Designing a minibinder against a Shewanella DUF2787 protein

A surface that mixes hydrophobic side chains with acidic ones poses a double problem: a binder must cover the oily parts without burying carboxylates that lack a partner. The site on this target, a DUF2787 domain-containing protein from Shewanella, was such a surface.

Target sequence: MKITLKRPQTPAMPSELYTLINQVLMTAEPKSSNAITLNFRDPEYSAEAGGFHPVEIRLEKQDAHWRMVYMTDFAFHGYPIPELIKDIDICFNSNQVYSSLCGWMCPQECKELIKLFIENFISYHSMDVYQVRVSHD

The starting binder, 71 residues long: SDLEEYLEKVSEAKTPREVAFVLFEFLEEHGFPSSAEIAIAKIEFLNNLPLPEFKQRVKLLMKILKKRQEQ

Predicted structure:
Amino acid sequence: MKITLKRPQTPAMPSELYTLINQVLMTAEPKSSNAITLNFRDPEYSAEAGGFHPVEIRLEKQDAHWRMVYMTDFAFHGYPIPELIKDIDICFNSNQVYSSLCGWMCPQECKELIKLFIENFISYHSMDVYQVRVSHD
Amino acid sequence: SDLEEYLEKVSEAKTPREVAFVLFEFLEEHGFPSSAEIAIAKIEFLNNLPLPEFKQRVKLLMKILKKRQEQ
């Protein structure tokens, strides 16, 4: 399916991320919905072995356009039974970023962290490390 | 003593566990909140990311935390 995605002003996302999202959606079964969730999961990621963090991208329809609502990765945390928790959470609706270490941040103070997260995610996707699922609401 | 010393220790680390120990030492030395400190210290180090990305993420977070402390 093809959508027109509005680009957030802050933090700005690289064009390559929008290309990636469109590529994933072009392979997805078309459905009438107002919200889409893209889930990227490394099947080899475990608390014991480590690996590539799961990533989730949420898109929601607004009039004739779609917008990115959040982009979040998750990491195993805790003892003795690790659980997946949010690690980096980019919230486009509130223009805030969350980190499990630093808490809530404004995008300006974590610009390099955002850049690192996005660039590595794009690189990992190009290496075919993720199983990708598309969910509609 | 300063931020640069910790950043160098992270760069020199050879395992994710070593990176996590440097982060823990940094948090202890600079008196960051004990709840965050406790959470990190209790993590059995789990290889959460490829090591190069883990190092870079930790270094950036240390810079953020240090800058907040100085404001």

All structures and binding changes here were predictions of a computational model, not observations.

The binder's fourth helix laid Leu60, Leu61, Ile64 and Leu65 across a target patch that included Leu101, Cys102, Met105, Leu113 and Leu116. On one side, binder Arg57 formed salt bridges with target Asp73 and Asp87. On the other, binder Arg68 paired with target Glu109 and hydrogen-bonded to the backbone of Cys102 and Trp104. Each trial edited the best binder so far, called the reference, and was compared with it.

Trial 1. With Lys66→Glu and Arg68→Ala in helix 4, predicted affinity fell. Lys66 had made no steady target contact, whereas Arg68 had made polar bonds that alanine could not supply. That loss was the likelier cause, but the variant could not be placed reliably on the target.

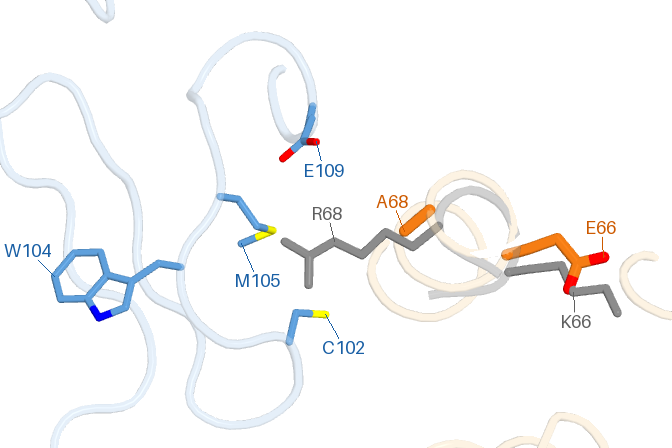
Arg68→Ala and Lys66→Glu, with old side chains in gray, new ones in orange, and target Cys102, Trp104, Met105 and Glu109 in blue. These views use one predicted model apiece and draw its polar contacts as dashes; the text goes by what most predictions agree on, which may be fewer bonds.

Trial 2. Leu60→Asn with Arg68→Tyr had a strongly negative predicted effect. No dependable binding geometry emerged. Asparagine was presumably too polar for target Leu113 and Leu116, while tyrosine offered Glu109 no positive charge.

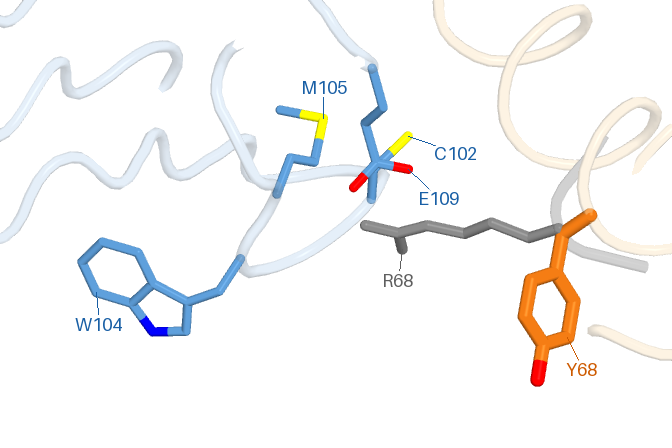
Arg68→Tyr, overlaid on the reference pose, with target Cys102, Trp104 and Glu109.

Trial 3. Leu23→Ala, Arg57→Leu and Arg68→Lys together scored far below the reference. The edits shortened a helix 2 side chain that had touched target Leu101, removed the charge facing Asp73 and Asp87, and reduced hydrogen-bonding capacity near Cys102. The pose was uncertain, and their contributions could not be separated.

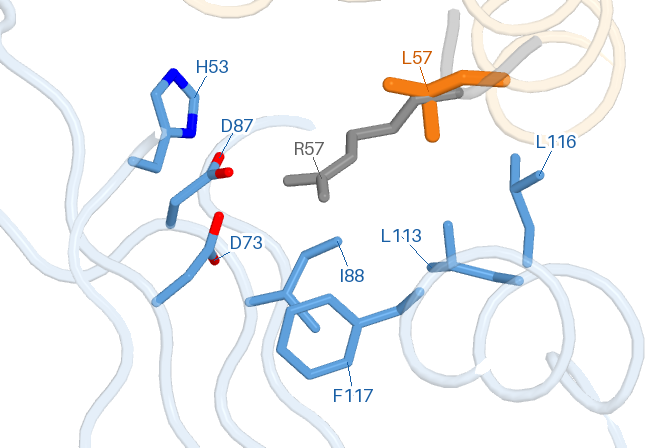
Arg57→Leu with target Asp73, Asp87, Ile88 and their neighbors.

Trial 4. Arg68→Val alone reduced predicted binding. The complex was again poorly defined, but this time the loss traced to one position. Short, nonpolar valine could presumably replace neither the salt bridge to target Glu109 nor the backbone hydrogen bonds. The starting design remained the reference.

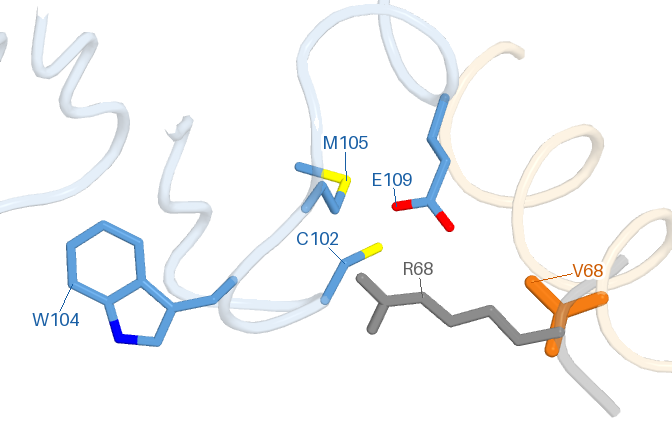
Arg68→Val with target Cys102, Trp104, Met105 and Glu109.

Trial 5. After Glu44→Arg in helix 3, predicted affinity rose. Glutamate had rested against target Tyr79, while arginine lay against His77. No new salt bridge appeared, though reversing the charge may have suited this generally acidic site. The edit was carried forward.

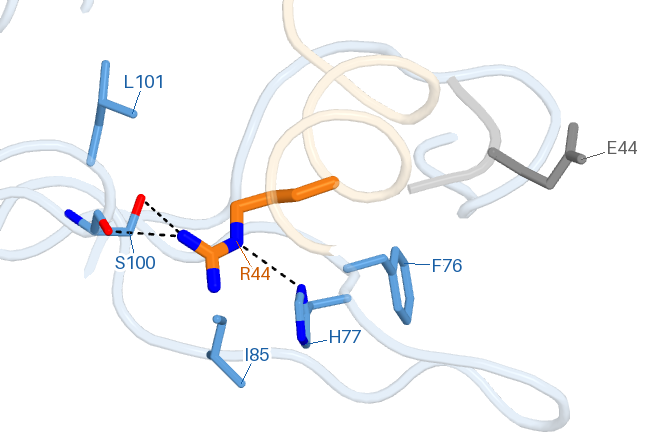
Glu44→Arg with target Phe76, His77 and Ile85, the old binder overlaid on the new pose.

Trial 6. Ile40→Leu, Phe45→Gly and Leu61→Ile greatly improved predicted binding. Binder position 40 stayed off the interface, Ile61 kept leucine's contacts with target Leu101 and Cys102, and Gly45, in the loop after helix 3, grazed target Ala47 and Glu48. Target Leu101 lost binder Leu65 but gained Ile38 and Ser35, the latter also hydrogen-bonding to its backbone. Helix 3 may thus have settled more snugly, although no single edit could be credited. All three entered the reference.

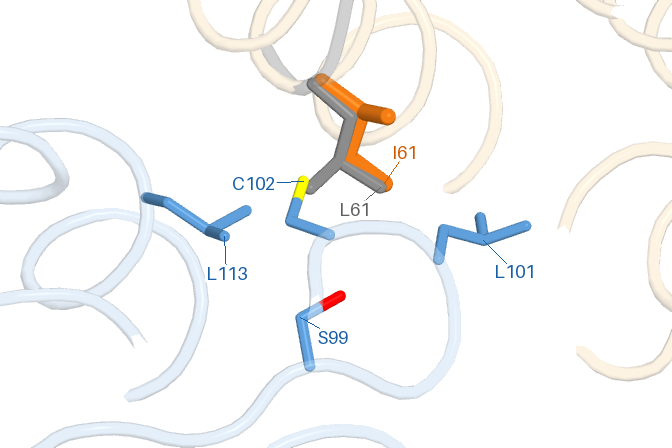
Leu61→Ile with target Ser99, Leu101, Cys102 and Leu113.

Trial 7. The variant with Ser35→Val and Arg57→Glu was predicted to bind much more weakly. Valine still touched target Leu101 but had no hydroxyl for its backbone. Glutamate gave up arginine's salt bridges and put a negative charge beside target Asp87. Repulsion probably contributed, despite a new bridge from binder Lys42 to that aspartate.

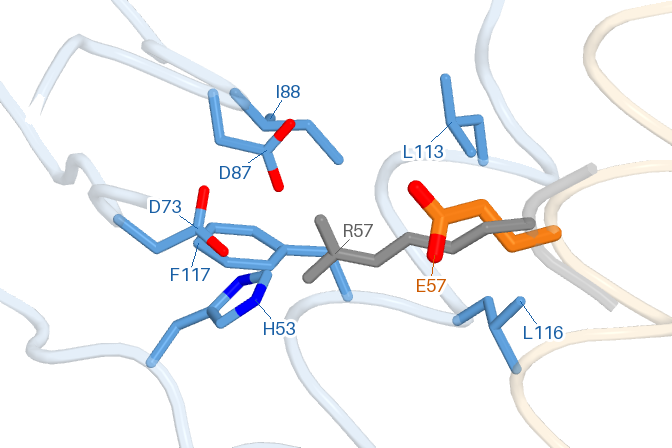
Arg57→Glu with target Asp73, Asp87, Ile88 and their neighbors.

Trial 8. Ile38→Ala, in helix 3, lowered predicted affinity. Isoleucine had reached target His77 and Leu101, and alanine held neither. Binder Leu23 and Ser35 also lost their packing against Leu101, though Lys42 gained some. Hydrophobic bulk here apparently helped enclose that target leucine.

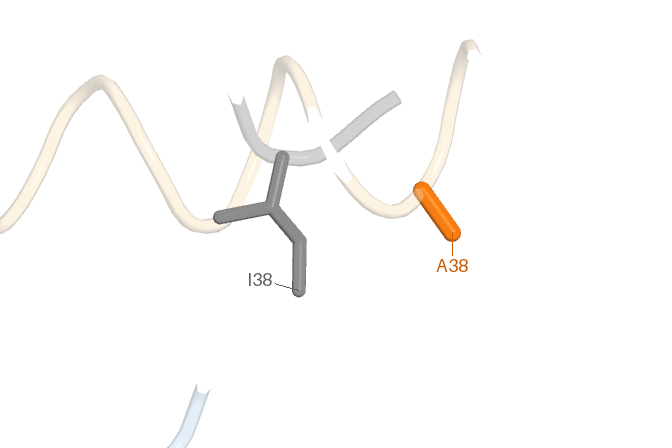
Ile38→Ala, with the old binder overlaid on the new pose.

Trial 9. For Ala41→Lys, Asn48→Lys and Arg68→Met, the predicted effect was negative. Binder Lys41 made fuller contact with target His77, but in the loop, Lys48 lost asparagine's hydrogen bonds to target Tyr45 and Gly51. Met68 leaned on target Met105 without arginine's polar bonds. The added packing seemingly did not repay these losses.

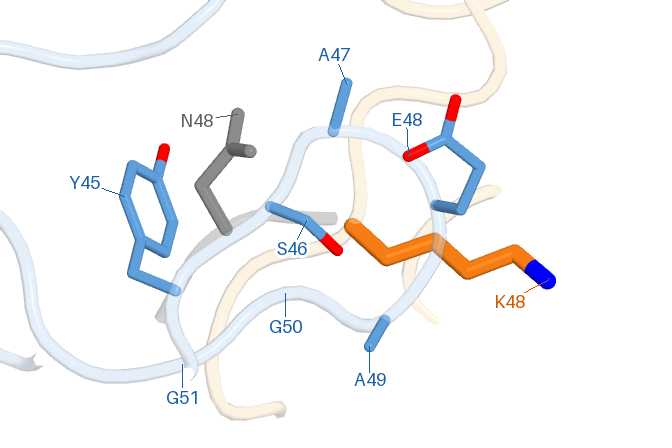
Asn48→Lys with the target loop from Tyr45 to Gly51.

Trial 10. The variant with Ala41→Gly and Asn48→Thr was predicted to bind more tightly. Glycine gave up a marginal contact with target His77. Threonine kept the backbone-to-backbone bond with target Gly51 and hydrogen-bonded to His53 instead of Tyr45. Elsewhere, binder Ile64 gained target Leu113, and binder Pro50 left target Tyr124. A compact hydroxyl may have suited the loop, but neither edit was tested alone. Both joined the reference.

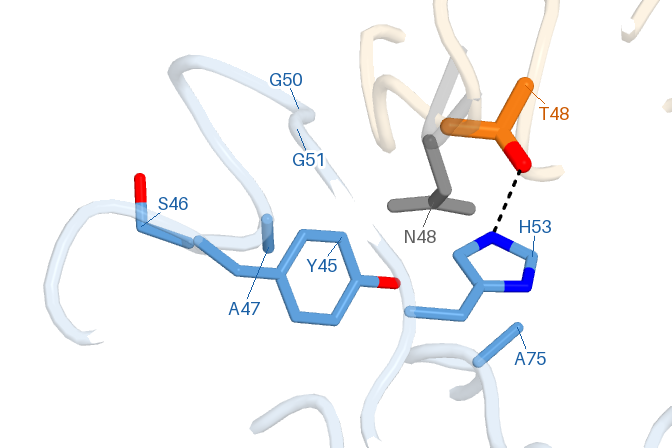
Asn48→Thr with target Tyr45, Gly51, His53 and their neighbors.

Trial 11. Ala39→Thr with Arg68→Gln scored below the new reference. Threonine only brushed target Leu101. Glutamine hydrogen-bonded to target Glu109 but lacked the salt bridge and the bonds to Cys102 and Trp104, suggesting that a neutral amide was an incomplete substitute for arginine.

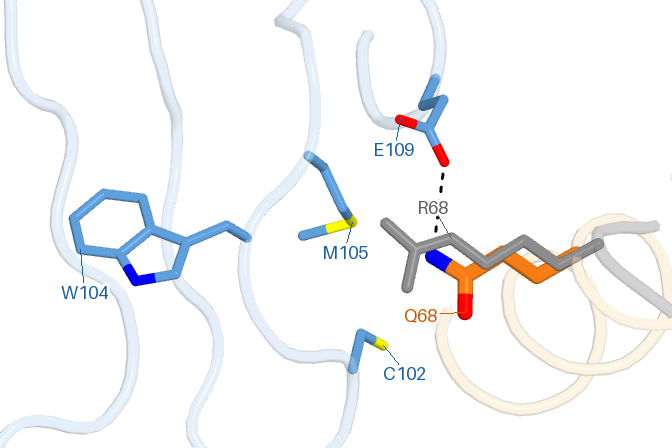
Arg68→Gln with target Cys102, Trp104, Met105 and Glu109.

Trial 12. With Ala20→Gly, Leu23→Phe and Leu60→Val, predicted affinity fell sharply. Phenylalanine still met target Leu101, valine no longer reached target Leu116, and binder Leu46 lost target His77 and Pro82. Position 20 made no steady contact before or after. A flexible glycine and a bulky ring could have disturbed helix 2, but the contacts did not establish the cause.

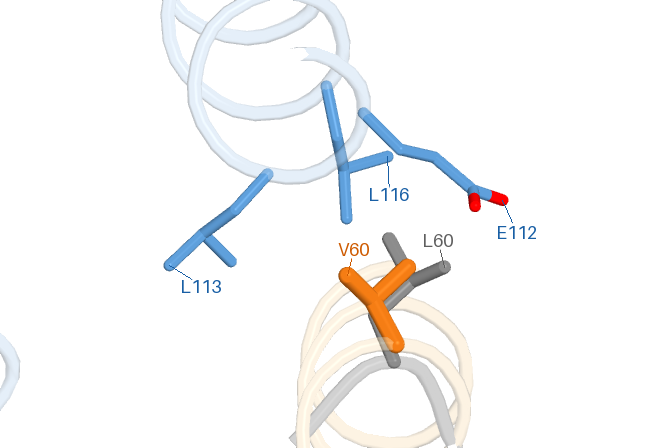
Leu60→Val with target Glu112, Leu113 and Leu116.

Trial 13. Combining Ala36→Pro, Leu60→Val and Arg68→Gln reduced predicted binding. The binder shifted, and its Leu23 and Ser35 left target Leu101. Proline made no lasting contact, valine again missed target Leu116, and glutamine kept only the bond to the backbone of target Cys102. The missing arginine was one plausible cause.

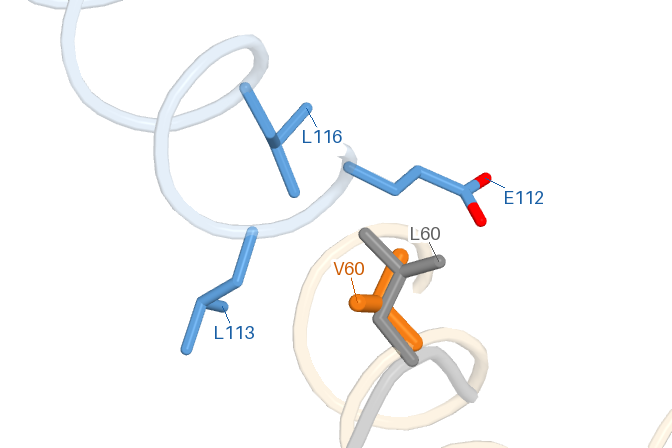
Leu60→Val beside target Glu112, Leu113 and Leu116.

Trial 14. Leu60→Val by itself left predicted binding essentially unchanged. Valine held target Glu112 and Leu113 without Leu116, while binder Lys63 gained a salt bridge to Glu112. A smaller hydrophobic residue thus seemed tolerable, implying that the losses in trials 12 and 13 involved the accompanying edits. The reference kept leucine.

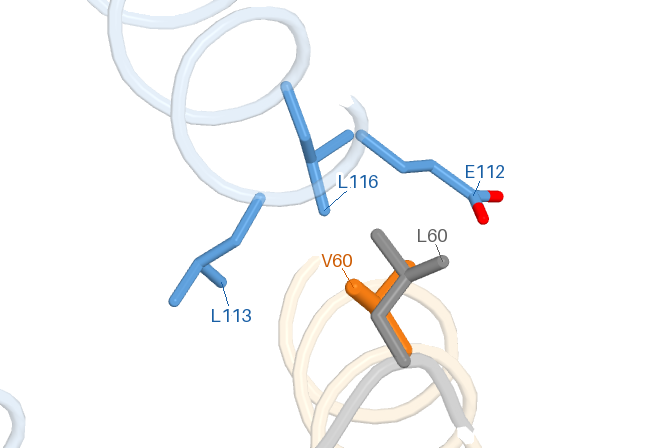
Leu60→Val and the target's Glu112, Leu113 and Leu116.

Trial 15. Ala36→Pro, Asn47→Ile and Leu60→Val scored about level with the reference. Isoleucine lost asparagine's contacts with target Ala47, Glu48 and Ala49, while valine retained all of leucine's partners. The pose shifted, and binder Lys42 and Leu46 replaced Leu23 and Ser35 against target Leu101, perhaps compensating. Comparison with trial 13, which shared the proline and valine, pointed to Arg68→Gln as the liability there. Nothing was carried forward.

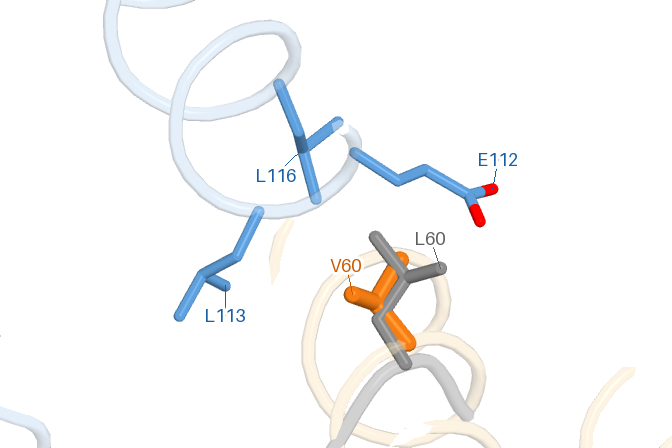
Leu60→Val near target Glu112, Leu113 and Leu116.

Trial 16. Arg17→Gln, Ser35→Asn and Arg68→Gln had a large negative predicted effect. Position 17, in helix 2, stayed out of contact. Asparagine lost serine's hold on target Leu101, and Gln68 only skimmed target Cys102, Met105 and Glu109. Losing hydrogen bonds from both helices 3 and 4 may have explained the size of the drop.

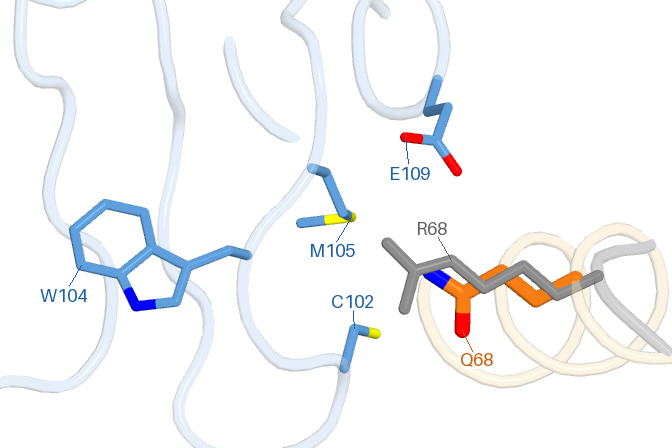
Arg68→Gln beside target Cys102, Trp104, Met105 and Glu109.

Trial 17. After Glu37→Ile in helix 3, predicted affinity fell. Both side chains made only glancing contact with target His77, although binder Thr48 lost its hydrogen bond to target His53. The local contacts did not explain the result.

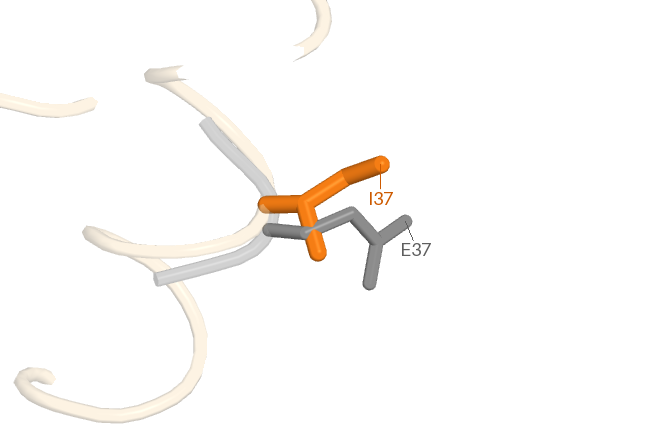
Glu37→Ile on the binder.

Trial 18. With Ile38→Glu and Glu70→Asp, the binder was predicted to bind more weakly. Position 70 had no steady partner in either form. Glu38 lost isoleucine's contacts with target His77, Ser100 and Leu101, and binder Leu23 and Ser35 also let go of Leu101. Like the alanine variant, this suggested a need for a sizable nonpolar residue at position 38.

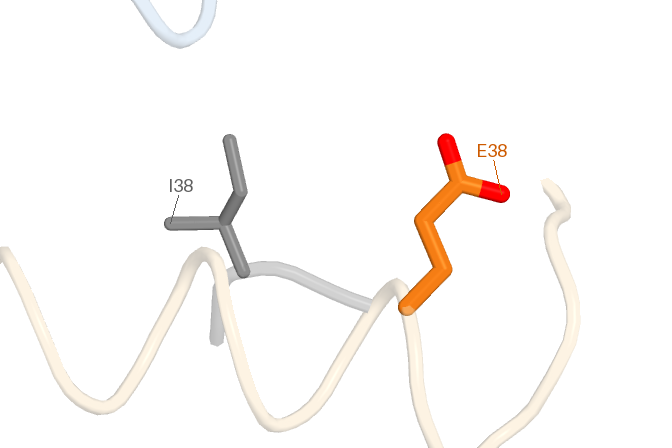
Ile38→Glu, with the old binder overlaid on the new pose.

The best design came from trial 10 and was predicted to bind far more tightly than the start. It carried Ile40→Leu, Ala41→Gly, Glu44→Arg, Phe45→Gly, Asn48→Thr and Leu61→Ile.

Final sequence: SDLEEYLEKVSEAKTPREVAFVLFEFLEEHGFPSSAEIALGKIRGLNTLPLPEFKQRVKLIMKILKKRQEQ

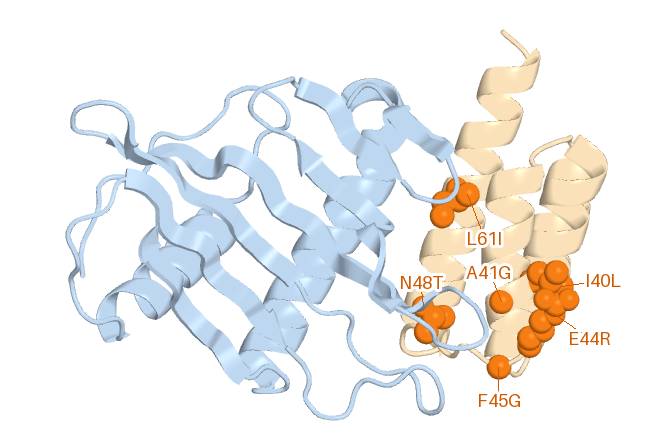
The final complex, with the target pale blue, the binder pale orange, and side chains that differ from the start as orange spheres.

Against this target, the predictions favored a hydrophobic helix face flanked by arginines. Binder positions 60, 61, 64 and 65 covered the patch around target Leu101, Cys102 and Leu113, with leucine or valine acceptable at 60. Binder Arg68 engaged target Glu109 and the nearby backbone, and every variant lacking it scored lower. Binder Arg57 met target Asp73 and Asp87, and both variants lacking it scored far lower, though each carried other edits. Binder Glu53 hydrogen-bonded to target Asn120 and Tyr124 but was never varied.

Beyond that helix, the predictions favored enclosing target Leu101 with a small hydrogen-bond donor at binder position 35 and hydrophobic bulk at 38. They preferred arginine to glutamate at 44, glutamate to isoleucine at 37, and, alongside Gly41, a threonine at 48 bonded to target Gly51 and His53. They disfavored shrinking or charging position 38, placing an acid opposite the target's aspartates, and giving up either arginine that flanked the hydrophobic face.